# Interface edits in a minibinder against a Yippee domain-containing protein

The target was a Yippee domain-containing protein from Lamiales.

Target sequence: METTTLVRFDQNEDASFYLCRQCKTHVALQQELLHKIVHNHHGLFNNMVNVALGQNYAVVTDQITATASCINCNSNFGAKFISLKFETPAIKAGRFMIDMTNLLLWKGNRLVYAHTEEPVQNA

Starting binder sequence: GTSEVLELFRKVVEGLKDGSKLDEAREKHEEIMRAIEEMGFSKKELNWIVKVMTVYARDNGFDDLGDKLDRILDSEKLVEELDEILKEALA

Computed backbone of the complex, before any changes:
Amino acid sequence: METTTLVRFDQNEDASFYLCRQCKTHVALQQELLHKIVHNHHGLFNNMVNVALGQNYAVVTDQITATASCINCNSNFGAKFISLKFETPAIKAGRFMIDMTNLLLWKGNRLVYAHTEEPVQNA
Amino acid sequence: GTSEVLELFRKVVEGLKDGSKLDEAREKHEEIMRAIEEMGFSKKELNWIVKVMTVYARDNGFDDLGDKLDRILDSEKLVEELDEILKEALA
Repeated sequence: METTTLVRFDQNEDASFYLCRQCKTHVALQQELLHKIVHNHHGLFNNMVNVALGQNYAVVTDQITATASCINCNSNFGAKFISLKFETPAIKAGRFMIDMTNLLLWKGNRLVYAHTEEPVQNA
Repeated sequence: GTSEVLELFRKVVEGLKDGSKLDEAREKHEEIMRAIEEMGFSKKELNWIVKVMTVYARDNGFDDLGDKLDRILDSEKLVEELDEILKEALA
């Protein structure tokens, strides 16, 4: 069976959360972002919702990942760590390394690009 | 592999935290640079190493080091710049 109901974050608690840039499906609460890698606009996320995983693959000799994409529109976000030989306090299996240029951020009542926090659409 | 280099970097960070381990950390820095030269890592592998170093440094409260490592990602002079960054941190 079936149609899977997408997770939606509750708006009336003034939540801040990330969305898919292409289709605006909700993908993570703002507090799930653990670290930014500023140079390449990646974010390390503790957890995400409404994300589909591809097949596991070795990216480098010590790391198995799965491609992470929007479950609604298949936009590629990045990867989920499946198995890691070397872990840090933040880089652990089950967590996500995401290209934030593919995300939007809802901050209160306005929508911004996740990596720049500039307003979506020309102001 | 890349995990072996990253285990050496853990020792470098221990020396930044605890000055009694600083000489060992300087030795581990040299081991990192020798391993990178000898193992012939691809660009992707080198960037992974430095990306993990960036996160690990920040997790351990060394934000300045993390910021410097972040800036050299994808650099054509990544290995040379990594060496300079680690030497400066351990000075």

All structures and effects on binding were predicted computationally, not measured.

## G1Q + E7M

G1Q + E7M was predicted to be neutral, so the starting design remained the baseline. In binder helix 1, Met7 lay against target Phe86 as Glu7 had, suggesting that this contact did not need a charge. N-terminal Gln1, like the glycine, only grazed target Asp62. Binder Ser3 and Lys44 lost some contacts at no evident net cost.

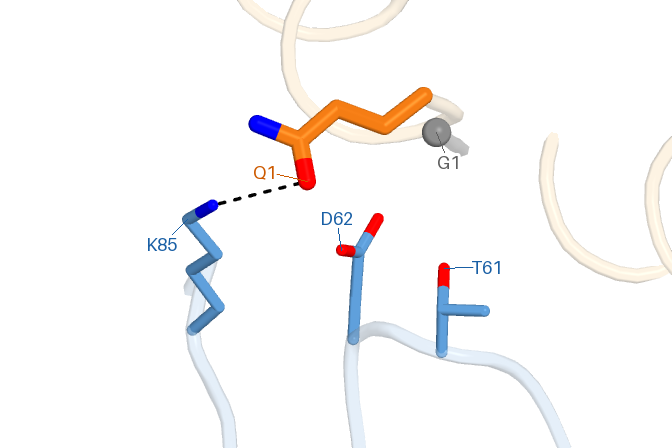
G1Q near target Thr61, Asp62 and Lys85, with the old side chain in gray, the new one in orange and target residues in blue. These views use one predicted model apiece and draw its polar contacts as dashes; the text counts only contacts that most of the models share.

## E7Q + E45I

The calculation strongly disfavored E7Q + E45I. Binder Glu7 had rested on target Phe86, and Glu45, in helix 3, on target Val60. The candidate could not be placed reliably on the target, so no new contacts were available to explain the loss or assign it to either edit.

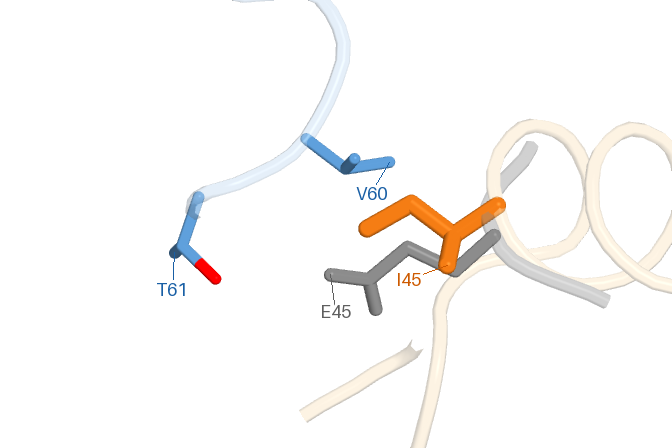
E45I beside target Val60 and Thr61.

## L6N + K44M

L6N + K44M was predicted to impair binding severely. In the baseline, binder Leu6 met target Phe86 and binder Lys44 met target Val59, but the candidate gave no dependable complex. Polar asparagine is a plausibly poor substitute for leucine against an aromatic ring, although the pair did not isolate that effect.

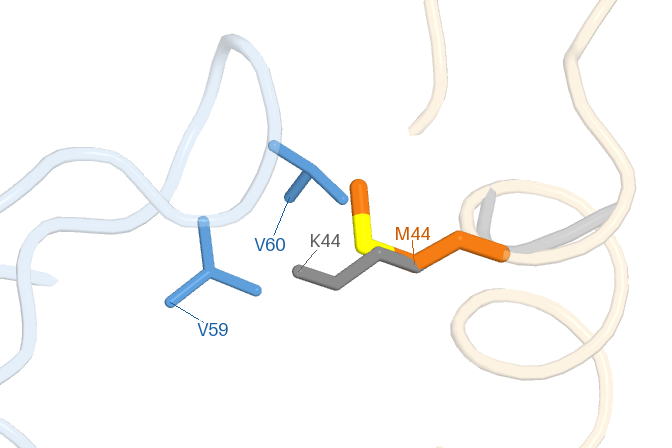
K44M overlaid on the earlier design's pose, with target Val59 and Val60.

## T2I + W48Y

By the model, the T2I + W48Y candidate was far less likely to bind. Trp48 in binder helix 3 had packed against target Gln63 and Phe81 and hydrogen-bonded to Gln63, whereas the smaller tyrosine scarcely reached them. Binder Ile2 exchanged threonine's hydrogen bonds to target Asp62 for nonpolar contact with target Val60. Either loss could have contributed.

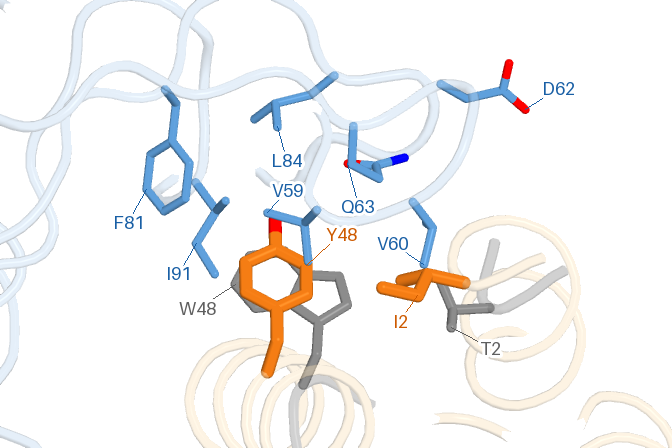
W48Y and T2I among target Val60, Asp62, Gln63, Phe81 and Leu84.

## K51T

K51T was predicted to be beneficial and entered the baseline. Both lysine and threonine at this helix 3 position lay against target Ile37, so the contacts did not explain the gain. A short, uncharged side chain may have been easier to accommodate beside that hydrophobic residue.

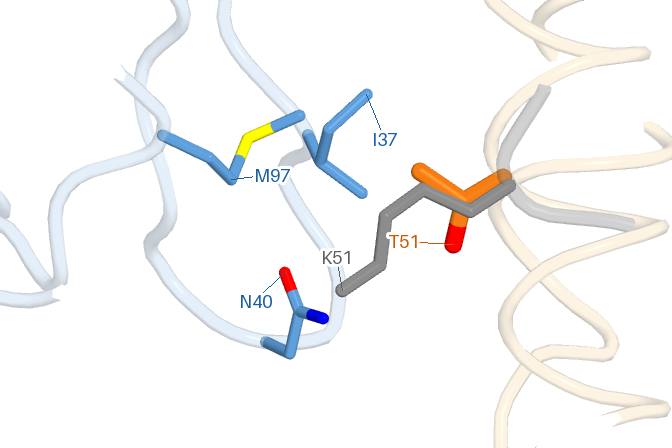
K51T with target Ile37, Asn40 and Met97.

## G1K + W48Q

Adding G1K + W48Q was predicted to be highly deleterious, and the binding arrangement became uncertain. Binder Gly1 had only brushed target Asp62, while Trp48 had engaged target Gln63, Phe81 and Ile91. Removal of the broad indole ring was the likelier cause, though the edits were not separated.

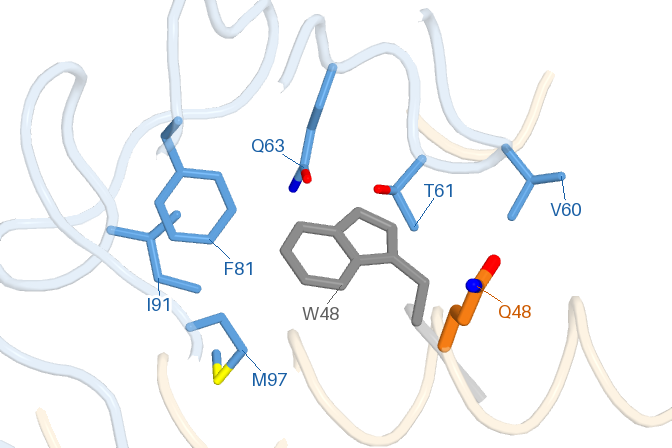
W48Q surrounded by target Val60, Gln63, Phe81 and Ile91.

## T2I + V52N

T2I + V52N was heavily disfavored by the calculation. Val52 in binder helix 3 had nestled against target Phe86 and Ile91, a nonpolar patch ill suited to an amide, and Asn52 made only glancing contact with target Thr88 and Ile91. Binder Ile2 again gave up the hydrogen bonds to target Asp62, so the penalty could not be assigned to one edit.

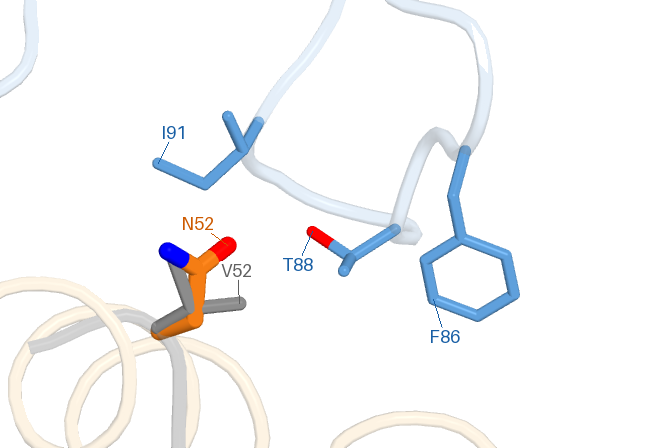
V52N facing target Phe86, Thr88 and Ile91.

## G1D + L73M

G1D + L73M left predicted binding essentially unchanged and was not retained. Binder Asp1 formed a salt bridge with target Lys85 but also approached the like charge of target Asp62, effects that may have cancelled. In a binder loop, Met73 preserved leucine's packing and backbone hydrogen bond with target His39 and also reached target Ile37.

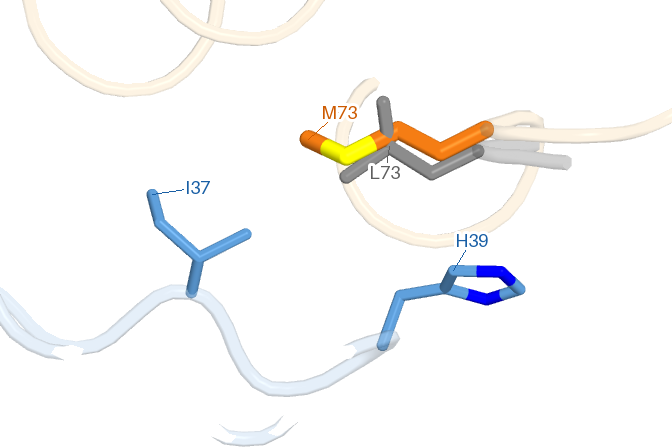
L73M next to target Ile37 and His39.

## R10S

R10S was predicted to impair binding. Arg10 in binder helix 1 had lain against target Phe86, whereas serine made no lasting contact with the target. This single edit suggested that a long side chain was needed to reach the aromatic ring.

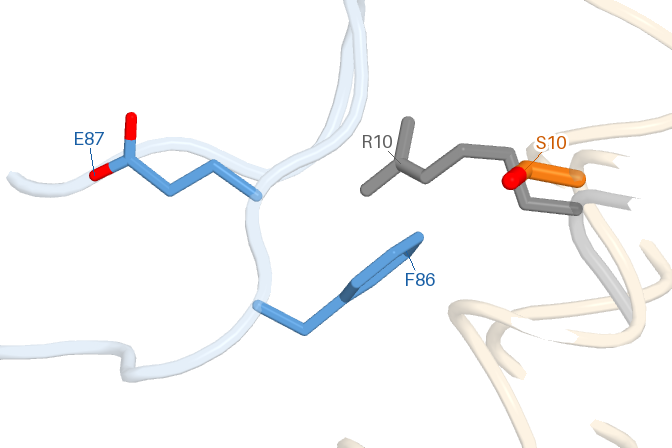
R10S with target Phe86 and Glu87.

## D59E + L73D

The calculation favored D59E + L73D, and both edits were carried forward. Asp59 in binder helix 3 had hydrogen-bonded to target His35 and the backbone of target Ala90. Glutamate, one methylene longer, kept the Ala90 bond, exchanged His35 for target Thr88 and packed against target Pro89 and Ala90.

Binder Asp73 gave up leucine's contacts with target His39, while binder Thr51 gained a hydrogen bond to that histidine and binder Asp74 lost one. A closer fit of Glu59 to the target loop was a plausible source of the gain, but neither edit was tested alone.

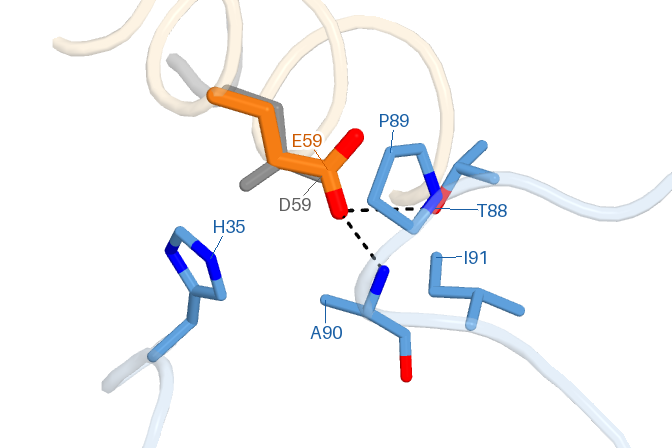
D59E beside target His35, Thr88, Pro89 and Ala90.

## K44I

K44I was neutral in the prediction, and the baseline was kept. Lys44 in binder helix 3 had leaned on target Val60, while isoleucine only skimmed target Val59 and Val60. New hydrogen bonds from binder Thr2, Ser3 and Glu45 to the target's Thr61–Asp62 segment may have offset the lighter packing.

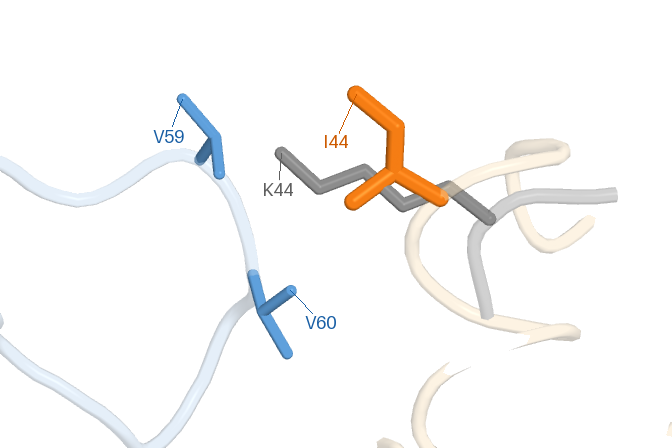
K44I near target Val59 and Val60.

## L6A + E59A

With L6A + E59A, the model found binding much less likely and settled on no reliable orientation. The truncations removed both the binder leucine that had met target Phe86 and the glutamate that had bonded to target Thr88 and Ala90. Both had engaged the same target loop, and their contributions could not be distinguished.

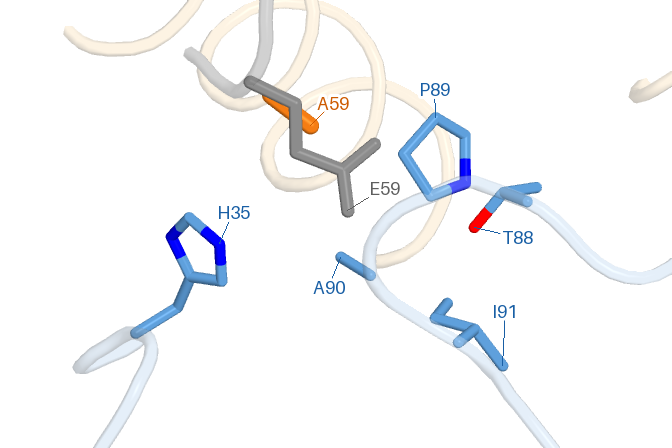
E59A with target Thr88, Pro89 and Ala90.

## D70L + I72V

D70L + I72V was predicted to be strongly deleterious. Asp70 in binder helix 4 had hydrogen-bonded to the backbone of target Val38 and His39 and to the His39 side chain. Leucine still touched target Ile37 but could bond to His39 only through its own backbone. In the following binder loop, Val72 lost isoleucine's marginal contact with that histidine. The missing carboxylate probably mattered more, although binder Thr51 and Arg58 also lost hydrogen bonds.

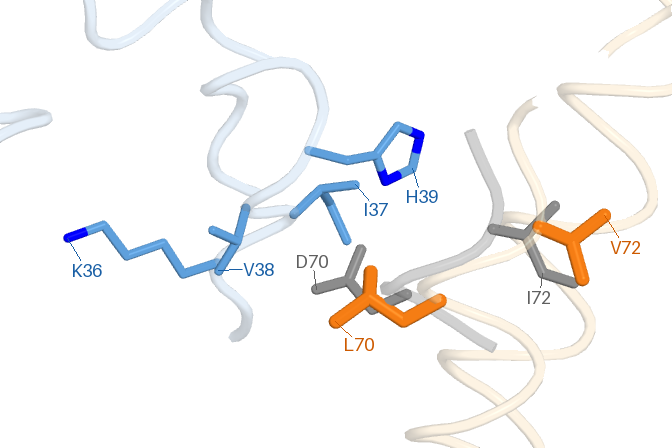
D70L and I72V along target Lys36, Ile37, Val38 and His39.

## Y56W + R58E

Y56W + R58E, both in binder helix 3, was disfavored by the calculation. Trp56 kept tyrosine's contact with target Thr88 and added target Pro89. Glu58, however, lost arginine's hydrogen bond to the backbone of target Lys36 and hardly reached target His35. A carboxylate cannot replace arginine as a hydrogen-bond donor, which may have outweighed the added packing.

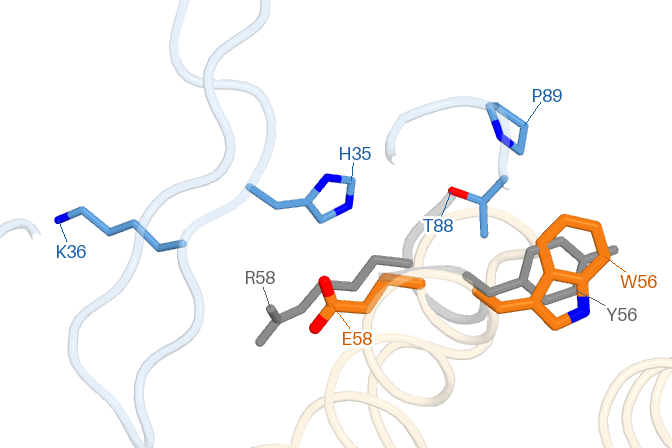
Y56W and R58E with target His35, Lys36, Thr88 and Pro89.

## L6F + E59A

Predicted binding was greatly impaired by L6F + E59A, and no credible complex emerged. Binder position 6, which had faced target Phe86, stayed hydrophobic, while Ala59 again lacked the carboxylate that had reached target Thr88 and Ala90. The repeated loss with E59A pointed to Glu59, but phenylalanine may also have been too bulky.

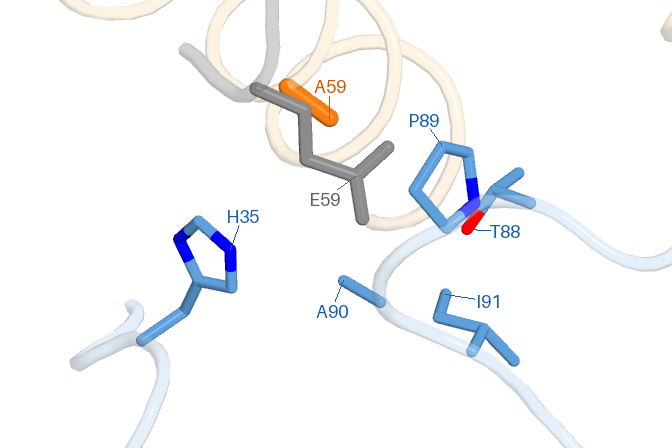
E59A near target His35, Thr88, Ala90 and Ile91.

## H29K + E45D

H29K + E45D was predicted to improve binding, and the candidate became the baseline. The shorter binder Asp45 traded glutamate's packing against target Val60 for a hydrogen bond to the backbone of target Thr61. Binder Thr2 and Ser3 also gained hydrogen bonds to this loop. Position 29, in binder helix 2, had no persistent target contact before or after, making E45D the likelier contributor without excluding an indirect effect of H29K.

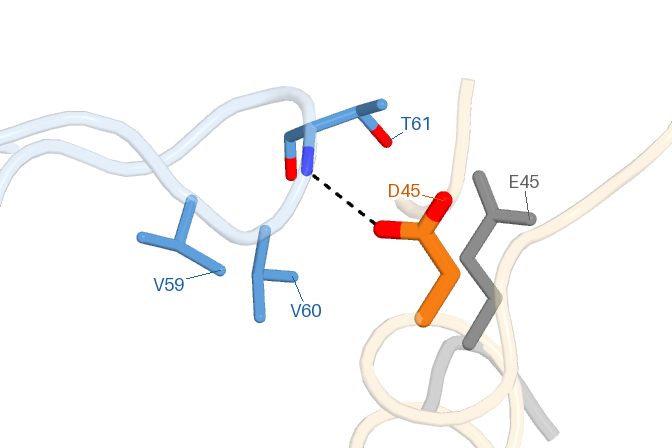
E45D beside target Val59, Val60 and Thr61.

## T54I

The T54I candidate was less likely to bind, by the model. Thr54 in binder helix 3 had made no stable target contact, and isoleucine added one with target Ile37. Elsewhere, binder Thr2 lost hydrogen bonds to target Thr61 while gaining one to Asp62, and binder Lys44 left target Val59. The extra bulk may have shifted the binder away from a better fit.

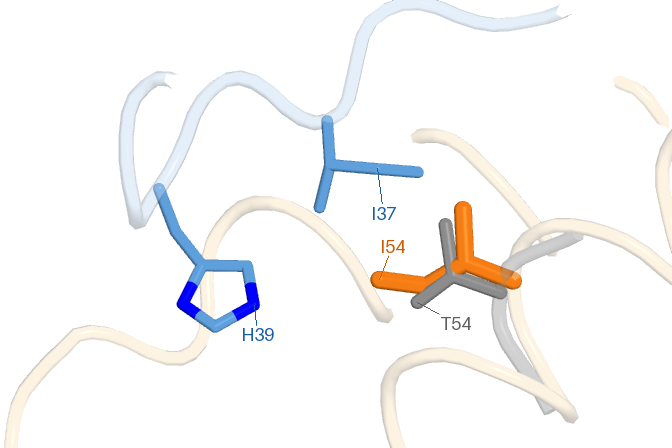
T54I with target Ile37 and His39.

## T2H + V55L

The calculation disfavored T2H + V55L by a wide margin. Binder His2 merely rested on target Thr61, replacing threonine's hydrogen bonds to Thr61 and Asp62, and binder Asp45 also lost its bond to that loop. In helix 3, Leu55 kept valine's contacts with target His35 and Ile91 and added Ile37. The added packing apparently did not compensate for the lost polar contacts, though either edit could have disturbed the fit.

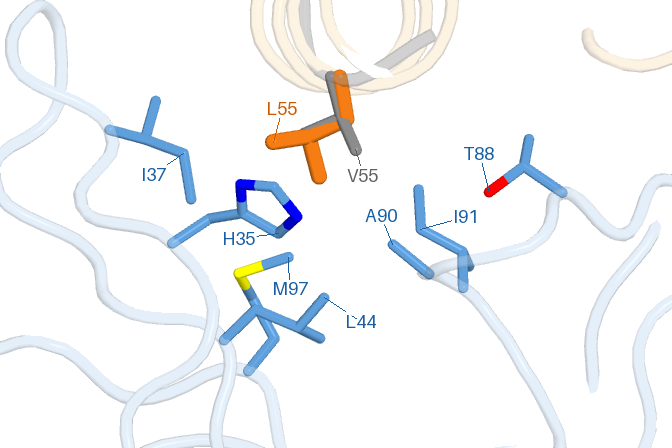
V55L among target His35, Ile37 and Ile91.

## K44E

K44E was predicted to be neutral and was not adopted. Binder Glu44 lay against target Val59 as lysine had, suggesting that the sign of the charge mattered little here. Binder Trp48 and Asp70 gained contacts, while binder Thr51 lost its hydrogen bond to target His39.

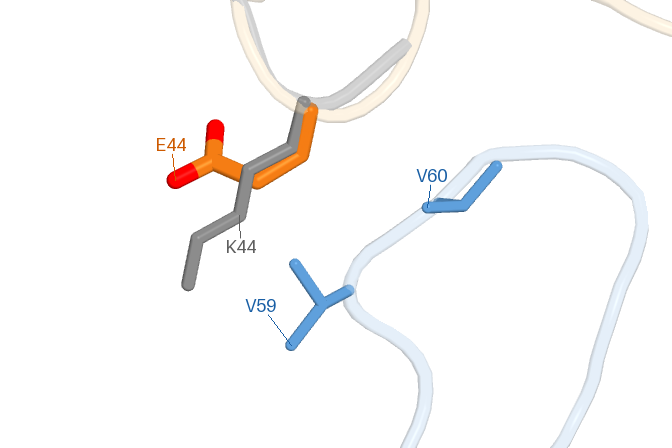
K44E next to target Val59 and Val60.

## H29K + E45D + K51T + D59E + L73D

The best design carried H29K + E45D + K51T + D59E + L73D. It was predicted to be far more likely to bind than the starting design, and its interface was modelled with confidence.

Final binder sequence: GTSEVLELFRKVVEGLKDGSKLDEAREKKEEIMRAIEEMGFSKKDLNWIVTVMTVYARENGFDDLGDKLDRIDDSEKLVEELDEILKEALA

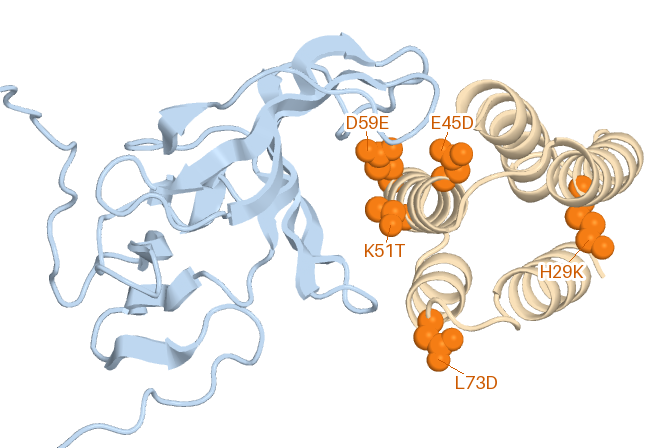
The whole final complex, with the target in pale blue, the binder in pale orange and side chains that differ from the start as orange spheres.

The predictions favored a binder with a nonpolar center. Trp48 supplied a large aromatic surface for target Val60, Phe81 and Ile91, while the compact Val52 and Val55 met target Ile91 along with Phe86 and His35, respectively. Binder Leu6, Glu7 and the long Arg10 covered target Phe86, and threonine was preferred to lysine at binder position 51, beside target Ile37.

Around this center, the calculation favored hydrogen bonds, especially to the target backbone. Short polar binder residues Thr2, Ser3 and Asp45 engaged target Thr61 and Asp62, and binder Arg58 served as a donor to target Lys36. The carboxylate of binder Glu59 reached target Thr88 and Ala90, and that of binder Asp70 reached target Val38 and His39.

Binder positions 1, 44 and 73 tolerated varied side chains. The predictions argued against shortening Arg10 or enlarging Thr54. Less certainly, because the evidence came from paired edits, they also argued against shrinking Trp48, making Leu6 or Val52 polar, or replacing the hydrogen-bonding side chains at binder positions 2, 58, 59 and 70.